The target is an HTH LuxR-type domain-containing protein from Rhizobiaceae, possibly just one domain of it.

Target sequence: MIKDITSTNLDETLSFLSQIKQIYTIKNLVDLTKHATSLYGVKNIVLGFPPKIGMLPSQQMQGILLADWPDEWSHLYFRDNLAFKDPAIRQIVRSEPSFVWSDFSKTLAISRDEKWLMDQAKEFFVSNGFTLPILSLDGRCAGVTFAGSDIDDSPQARTGMTLIASLIFARTLELHSENHKQANPLTPREREVIGWIANGKTDWEISVIFGVSEKAVTKDVGNIMMKLGAVSRSHAIAEAFRQKLIC

Starting binder: MSDLEKLFAELMVKVKVASDRESLEKFFKLFLKLFEEFQENFPSSGGDDYRTFQVFFQKFLKYYLRIFS

This is the structural model for those sequences.
Amino acid sequence: MIKDITSTNLDETLSFLSQIKQIYTIKNLVDLTKHATSLYGVKNIVLGFPPKIGMLPSQQMQGILLADWPDEWSHLYFRDNLAFKDPAIRQIVRSEPSFVWSDFSKTLAISRDEKWLMDQAKEFFVSNGFTLPILSLDGRCAGVTFAGSDIDDSPQARTGMTLIASLIFARTLELHSENHKQANPLTPREREVIGWIANGKTDWEISVIFGVSEKAVTKDVGNIMMKLGAVSRSHAIAEAFRQKLIC
Amino acid sequence: MSDLEKLFAELMVKVKVASDRESLEKFFKLFLKLFEEFQENFPSSGGDDYRTFQVFFQKFLKYYLRIFS
């Protein structure tokens, strides 16, 4: 019995694919996805990679590639390291099949700490969700969560949500990769400056080489460090070699 | 599963040589049908089969999105 589901899902999926290819920002992808999943009871979306033990809150937040959840819950979640008590994160790390949160304490065993986390989520966020664990092509474990209080758990809804989650995961990675490429490349001037830094020149020596003020060179170095995510001059040199921006 | 991996590898080859929208839609319809079968049989399929399907579905989507970008 494949007539209704197969035909409807194909047409809807092709329409959704056409729409997501015209989306170039995470915000607009969230908006499109919320519209497409609202019939399943979805109100919020979170997509990303789970944190590792020992990460600071800011590092944990960097693993979230697409998010639409309440600011208060997000703040509490990262400040208090709630990911490490979250049974959904455990399922994601293990690359388990998709599940709804109402499966916890029913068919999916949870610990006391994990039950407490789910109770916190009910108070500060929402009471249910659909989560698709995804083993990314680069071997990392990821997850897409569609959260809401009245999540449709029917087989048809699970199929639709899994399909949409898979599509937005692929698009999110594509957008994230394009943004990183555009955000990372040094200008030709900046590439020359980091090259002289790697040859042991001071900002003053570089300023003499270029015929500009030392202050202008210091500003260039600051911009280079910001673009490379470097916290020191030595870190910037190492990162420039790692990214093959200099030889 | 070796057999499942072989099947999906063969499907990906056909997807990569397809050059028209109609052929790609036929392959996408096949992937959707296989996807529904795996969704319905998750407890009986085992984790390795599910992960294998998920990996190939991601490869298909990445290729499909690239062609229509």
């Amino acid at each position: 019995m494949i007539k209704d589901i197969t035909s409807t899902n194909l047409d809807e999926t092709l329409s959704f694919l056409s729409q997501i290819k015209q989306i170039y920002t995470i915000k607009n992808l969230v908006d499109l996805t919320k519209h497409a999943t609202s019939l399943y009871g979805v109100k919020n979306i979170v997509l990303g990679f789970p944190p590792k033990i020992g990460m600071l809150p800011s590092q944990q937040m960097q693993g979230i590639l697409l998010a639409d959840w309440p600011d208060e819950w997000s703040h509490l979640y990262f400040r208090d390291n709630l990911a490490f008590k979250d049974p959904a994160i455990r399922q994601i790390v293990r690359s388990e099949p998709s599940f709804v949160w109402s499966d916890f304490s029913k068919t999916l065993a949870i610990s006391r700490d994990e039950k407490w986390l789910m109770d916190q989520a009910k108070e500060f966020f929402v009471s249910n969700g659909f989560t698709l664990p995804i083993l990314s092509l680069d071997g990392r474990c990821a997850g897409v969560t569609f959260a809401g209080s009245d999540i449709d758990d029917s087989p048809q809804a699970r199929t639709g949500m899994t399909l949409i989650a898979s599509l937005i995961f692929a698009r999110t990675l594509e957008l994230h990769s394009e943004n990183h490429k555009q955000a990372n490349p040094l200008t030709p001037r900046e590439r020359e400056v980091i090259g002289w830094i790697a040859n042991g020149k001071t900002d003053w020596e570089i300023s003499v080489i270029f015929g500009v003020s030392e202050k202008a060179v210091t500003k260039d170095v600051g911009n280079i460090m910001m673009k490379l995510g470097a916290v020191s001059r030595s870190h910037a040199i190492a990162e420039a070699f790692r990214q093959k921006l200099i030889c | 599963m070796s057999d499942l991996e072989k099947l999906f590898a063969e499907l990906m080859v056909k997807v990569k040589v397809a050059s028209d929208r109609e052929s790609l839609e036929k392959f996408f319809k096949l992937f959707l049908k296989l996807f529904e079968e795996f969704q319905e049989n998750f407890p009986s399929s085992g984790g390795d089969d599910y992960r294998t399907f998920q990996v190939f579905f991601q490869k298909f989507l990445k290729y499909y999105l690239r062609i229509f970008s």

The 69-residue minibinder docks through its second and third helices. Helix 2 rests F28 and L32 on a hydrophobic patch around target L10, L14, L17 and L163, while F42 reaches the target loop at P97. Helix 3 runs from that loop past target I134 and L137 to K21. All structures and binding effects here are computed predictions, not measurements.

Each mutant changes the binder, starting from the running best and being compared with it.

## Mutant 1: K33L

Problem: What does K33L do in helix 2?

Solution: Predicted affinity holds steady, so the running best stays. The lysine lies against target I2, while leucine finds no steady partner, suggesting that this contact is dispensable.

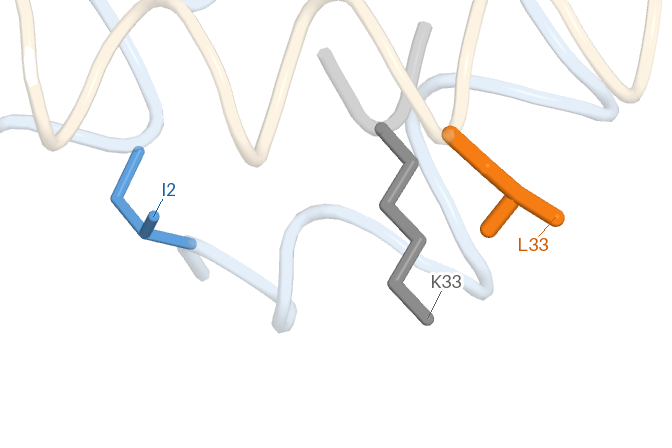
K33L near target I2, with the old side chain gray, the new one orange and the target blue. In every panel, a dashed line is a polar contact in that particular model; only those that persist from model to model count as bonds in the text.

## Mutant 2: E25W and L61M

Problem: How do E25W in helix 2 and L61M in helix 3 fare together?

Solution: Predicted affinity is essentially unchanged, and neither is kept. Tryptophan packs against target L14, which glutamate only grazes. Methionine retains target L167 but lets go of S166, so a gain and a loss may cancel.

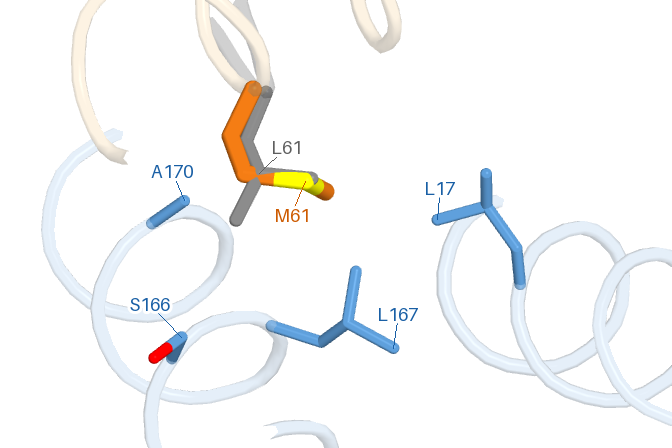
L61M beside target L17, S166, L167 and A170.

## Mutant 3: E25L and R51E

Problem: What follows from E25L plus R51E, a charge reversal in helix 3?

Solution: No real change in affinity is expected, so both are dropped. Leucine settles on target L14, while position 51 loses its hydrogen bond to the target S95 backbone. New bonds from binder E36 to target S7 may compensate.

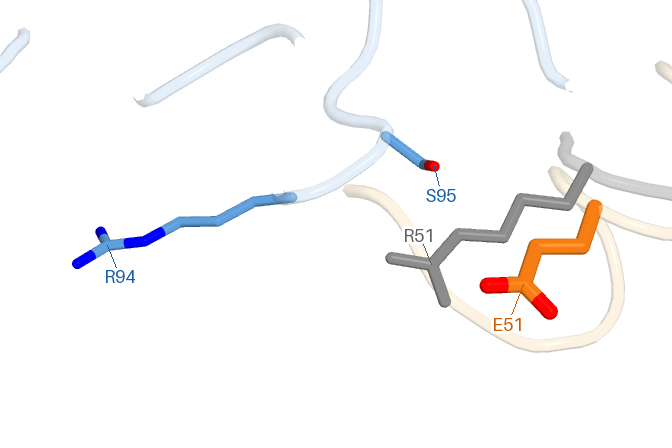
R51E near target R94 and S95.

## Mutant 4: G47P

Problem: What happens when G47P puts proline into helix 3?

Solution: Predicted affinity rises, making this the running best. Neither residue steadily touches the target, but binder Q39 gains a hydrogen bond to target S98, and binder F42 and E25 reach target E96 and L10. Replacing flexible glycine with proline may steady the start of the helix.

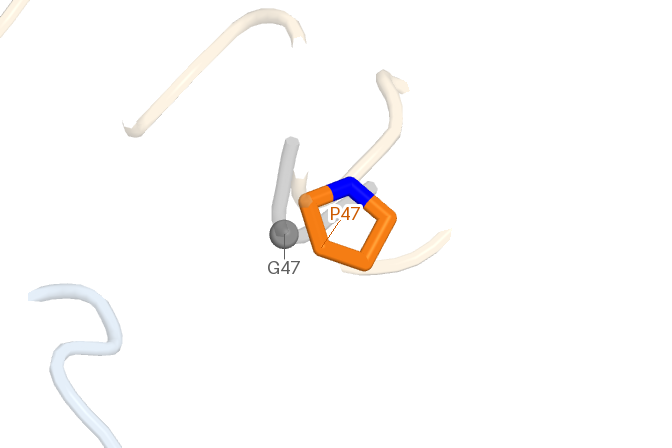
G47P, with no target residue close enough to draw.

## Mutant 5: K62N

Problem: Does K62N, which removes a charge from helix 3, matter?

Solution: Predicted affinity stays level, and the lysine remains. It only brushes target L137, and asparagine only brushes L137 and A170, so there is probably little to gain or lose.

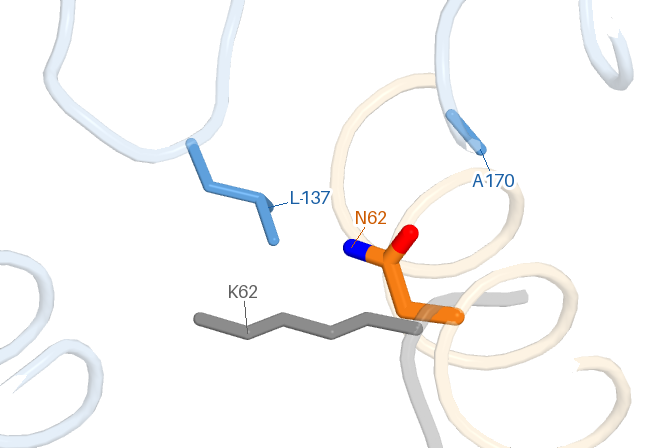
K62N near target L137 and A170.

## Mutant 6: F57G and Q58V

Problem: What do F57G and Q58V do to the middle of helix 3?

Solution: Predicted affinity falls sharply, and the pair is discarded. Originally, F57 covers target L163 and S166, and Q58 meets target I134 and L137. The mutant cannot be placed reliably. Both new residues are smaller and less suited to helices, but their effects cannot be separated.

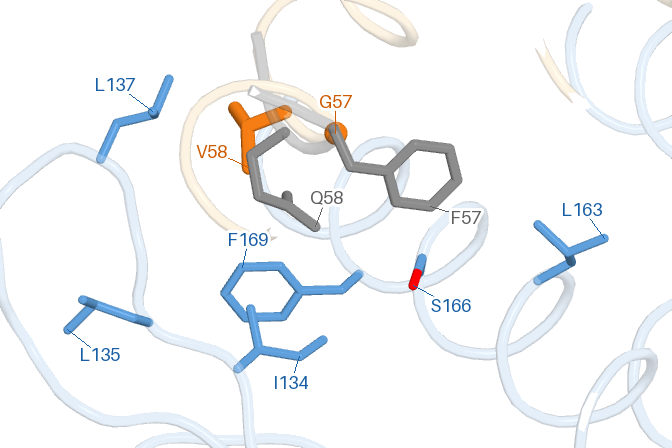
F57G and Q58V overlaid on the earlier pose, near target I134, L137, L163 and S166.

## Mutant 7: F42W

Problem: How does F42W, a larger ring in helix 2, perform?

Solution: It is expected to enhance affinity and joins the running best. Both rings lie on target E96 and P97, and binder L61 actually loses target L167, so the contacts offer no clear explanation. Tryptophan's broader face may cover the proline better.

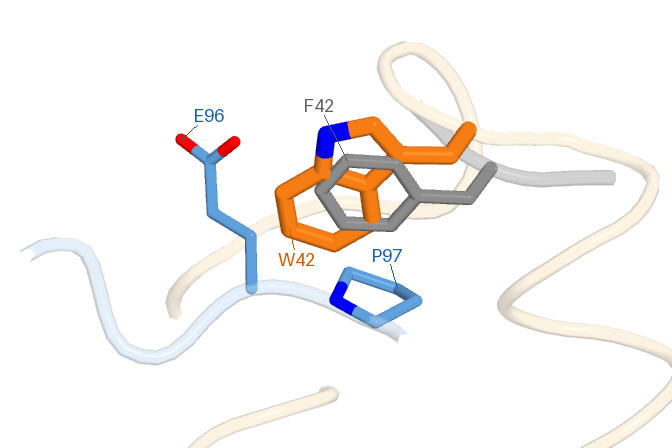
F42W against target E96 and P97.

## Mutant 8: F57A

Problem: What is the effect of F57A by itself?

Solution: Predicted affinity falls, so this mutant is set aside. Phenylalanine touches target S166, whereas alanine has no steady contact. The binder shifts, and its Q39 loses hydrogen bonds to target S98. The ring may help hold this particular pose.

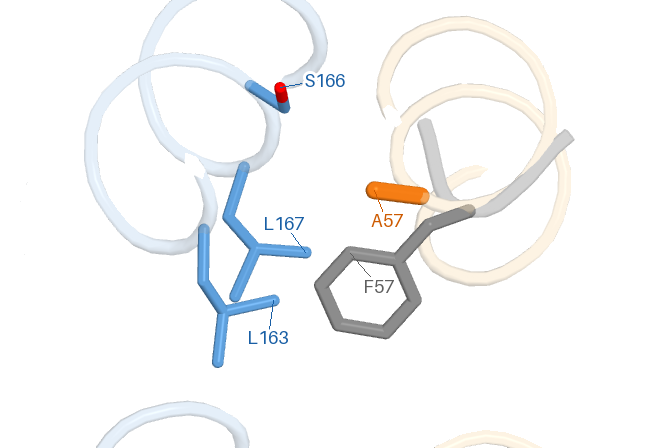
F57A near target L163, S166 and L167.

## Mutant 9: Y50E

Problem: What comes of Y50E, trading a ring for an acid in helix 3?

Solution: The mutation is expected to reduce affinity and is not kept. Tyrosine lies on target E96 and P97. In a shifted pose, glutamate retains P97 and hydrogen-bonds to target S98. Those bonds probably cannot repay the lost aromatic surface and the cost of partly burying a charge.

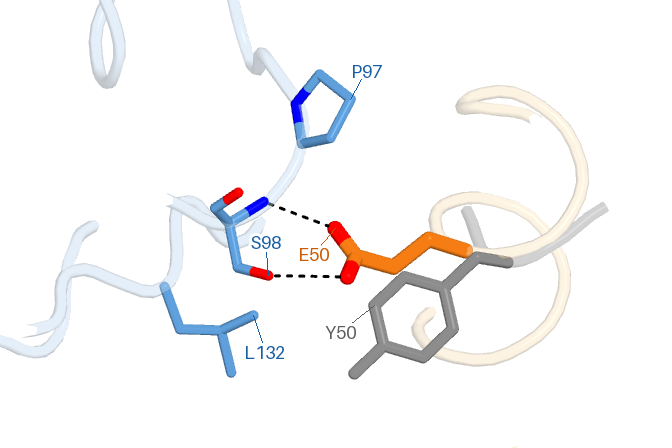
Y50E near target P97, S98 and L132.

## Mutant 10: E25R and F57A

Problem: What if E25R accompanies F57A?

Solution: Predicted affinity rises, and both enter the running best. Glutamate 25 touches target L14, but arginine spans L10 and L14 and forms a salt bridge with target D11. Alanine 57 again gives up target S166, and the pose shifts, bringing binder F35 onto target T159 and L163.

Since F57A alone lowers predicted affinity on the same background, E25R probably drives the gain. Its long chain suits the leucines, and its positive tip suits the aspartate.

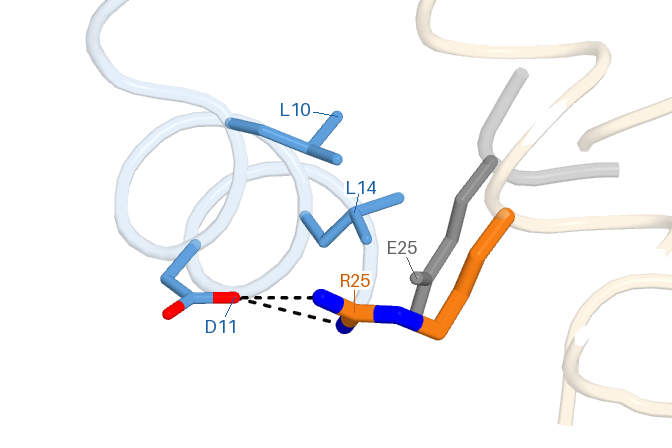
E25R beside target L10, D11 and L14.

## Mutant 11: A9W and P47T

Problem: How does the binder take A9W in helix 1 with P47T in helix 3?

Solution: Predicted affinity drops steeply, and neither carries forward. Alanine and proline only skim target V208 and P97, respectively, and their replacements find no steady partners. Binder W42 loses target P97, and binder E36 loses target T6. Lost proline rigidity or tryptophan's bulk could be responsible.

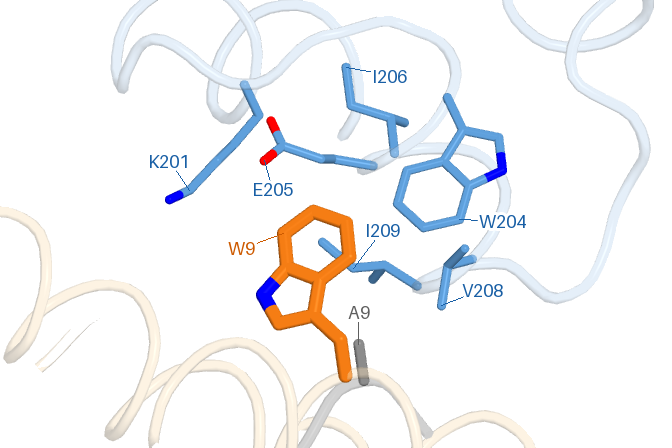
A9W near target W204, E205, V208 and I209.

## Mutant 12: E36W and L65K

Problem: What results from E36W in helix 2 and L65K in helix 3?

Solution: The pair is expected to reduce affinity greatly and is rejected. In the running best, E36 hydrogen-bonds to target S7, and L65 nestles against target L17, K21 and L167. The mutant has no dependable docking position. Replacing a hydrogen-bond acceptor with a bulky ring, or putting charge among leucines, could each explain this.

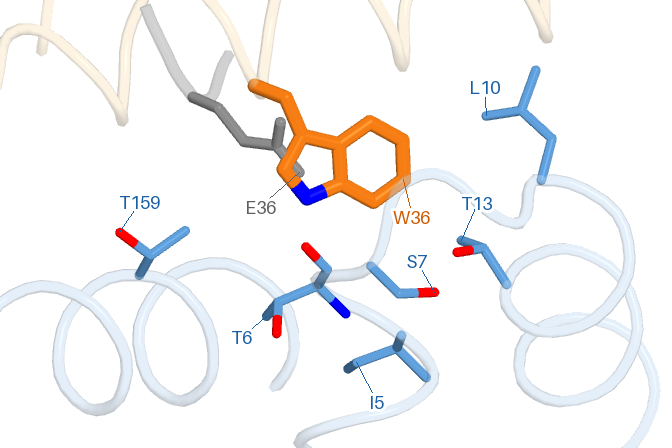
E36W near target T6, S7, L10 and T159.

## Mutant 13: V55Y and Q58F

Problem: What do two new rings in helix 3, V55Y and Q58F, bring?

Solution: Up goes predicted affinity, and this becomes the running best. Position 55 trades target W196 for L137. Phenylalanine 58 gives up glutamine's hydrogen bond to the target L135 backbone, but keeps I134 and L137 and adds S166, F169 and A170. This largely nonpolar pocket plausibly suits a ring, though neither mutation is tested alone.

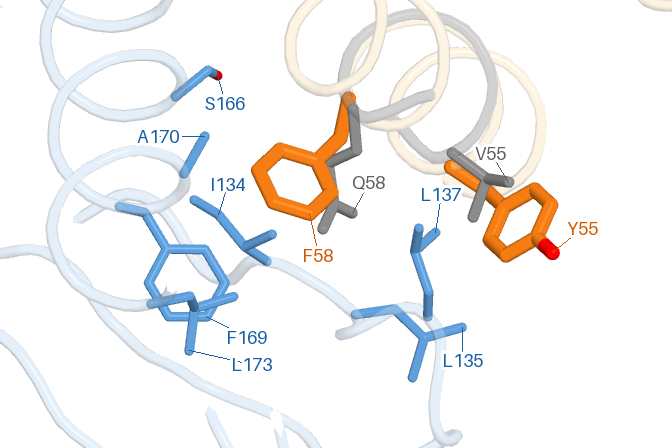
V55Y and Q58F near target I134, L137, S166, F169 and A170.

## Mutant 14: Y50E and F58Q

Problem: What happens when Y50E is combined with the reversion F58Q?

Solution: Predicted affinity falls a long way, so the running best stands. Position 50 leaves target P97 for S98 and L132, hydrogen-bonding to the serine. Glutamine 58 regains the target L135 backbone bond but loses S166. Either ring's removal might account for the decline.

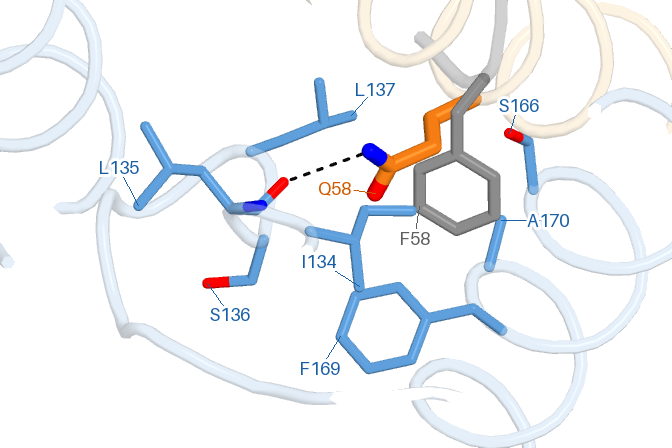
F58Q near target I134, L135, L137, S166 and F169.

## Mutant 15: Y50E

Problem: How does Y50E fare alone on this background?

Solution: A large fall in affinity is predicted, and tyrosine stays. Glutamate still touches target P97 and adds hydrogen bonds to S98, but binder R51 loses its salt bridge to target E96, and binder F58 loses target I134. Y50E alone thus suffices for a steep predicted loss, leaving the role of F58Q unresolved.

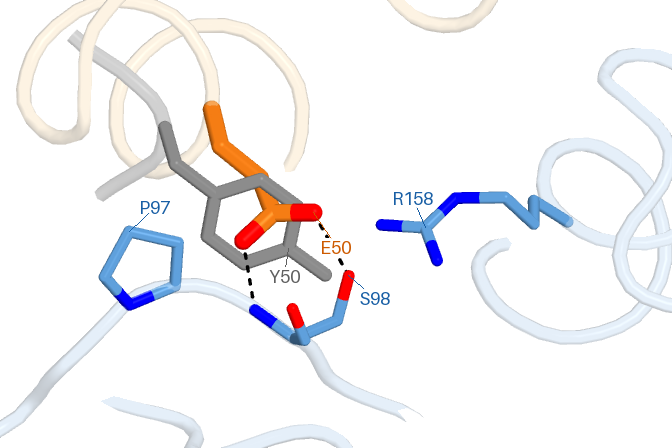
Y50E near target P97, S98 and R158.

## Mutant 16: L24F and E40K

Problem: What do L24F and E40K, both in helix 2, change?

Solution: Together they are expected to reduce affinity severely, and neither is adopted. Neither original residue steadily contacts the target, and of the replacements only phenylalanine grazes it, at L14. Binder R51 loses target S95 and E96, and binder L32 loses target L163. The effect looks indirect, and its cause is unclear.

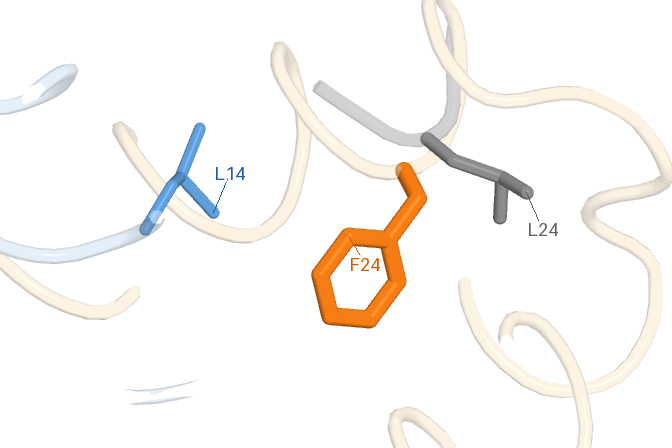
L24F near target L14.

## Mutant 17: R51E and L61F

Problem: What is the effect of R51E with L61F in helix 3?

Solution: Predicted affinity plunges, and both are dropped. Beforehand, R51 bonds to target S95 and E96, and L61 fits against target L163 and L167. Afterwards, the binder's placement is uncertain. Glutamate may repel E96, or phenylalanine may crowd the leucines. R51E is tolerated alongside E25L in mutant 3, so it cannot simply take the blame.

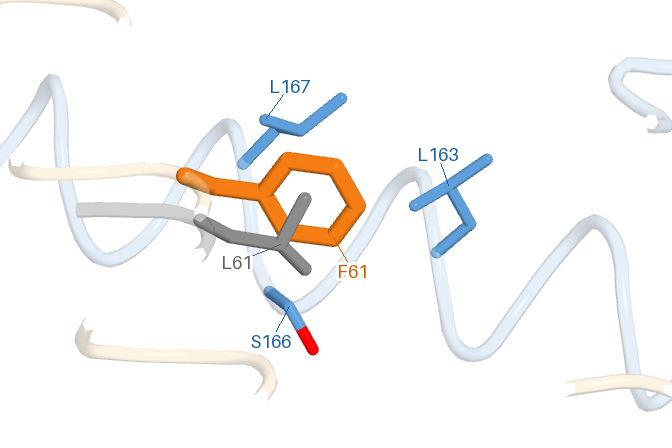
L61F overlaid on the earlier pose, near target L163, S166 and L167.

## What the target wants

Mutant 13 is the best overall, carrying E25R, F42W, G47P, V55Y, F57A and Q58F. Its predicted affinity is far above the starting design's, and its modelled interface is confident.

Final binder: MSDLEKLFAELMVKVKVASDRESLRKFFKLFLKLFEEFQENWPSSGPDDYRTFQYFAFKFLKYYLRIFS

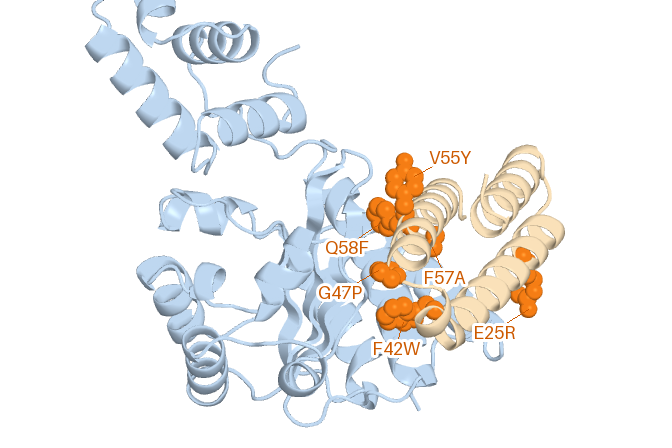
The final complex, with the target pale blue, the binder pale orange and mutated side chains as orange spheres.

The predictions favor a hydrophobic core, with binder F28, L32, F35, L61 and L65 covering the target surface from L10 and L17 to L163 and A170. They favor aromatic rings at binder positions 42 and 50 against target P97, and the Y55 and F58 pair around target L137 and F169. Proline at binder position 47 seems to help indirectly.

At the edges, the favored design matches polar partners: binder R25 with target D11, E36 with target S7, and R51 with target E96. Only the first has a predicted gain traceable to it.

The clearest thing to avoid is glutamate at binder position 50, despite its extra hydrogen bonds. Shrinking position 57 is disfavored without R25. Charge at 65, bulk at 9, 24, 36 or 61, and the mutations E40K, P47T and Q58V also call for caution, though their predicted losses all come from paired changes.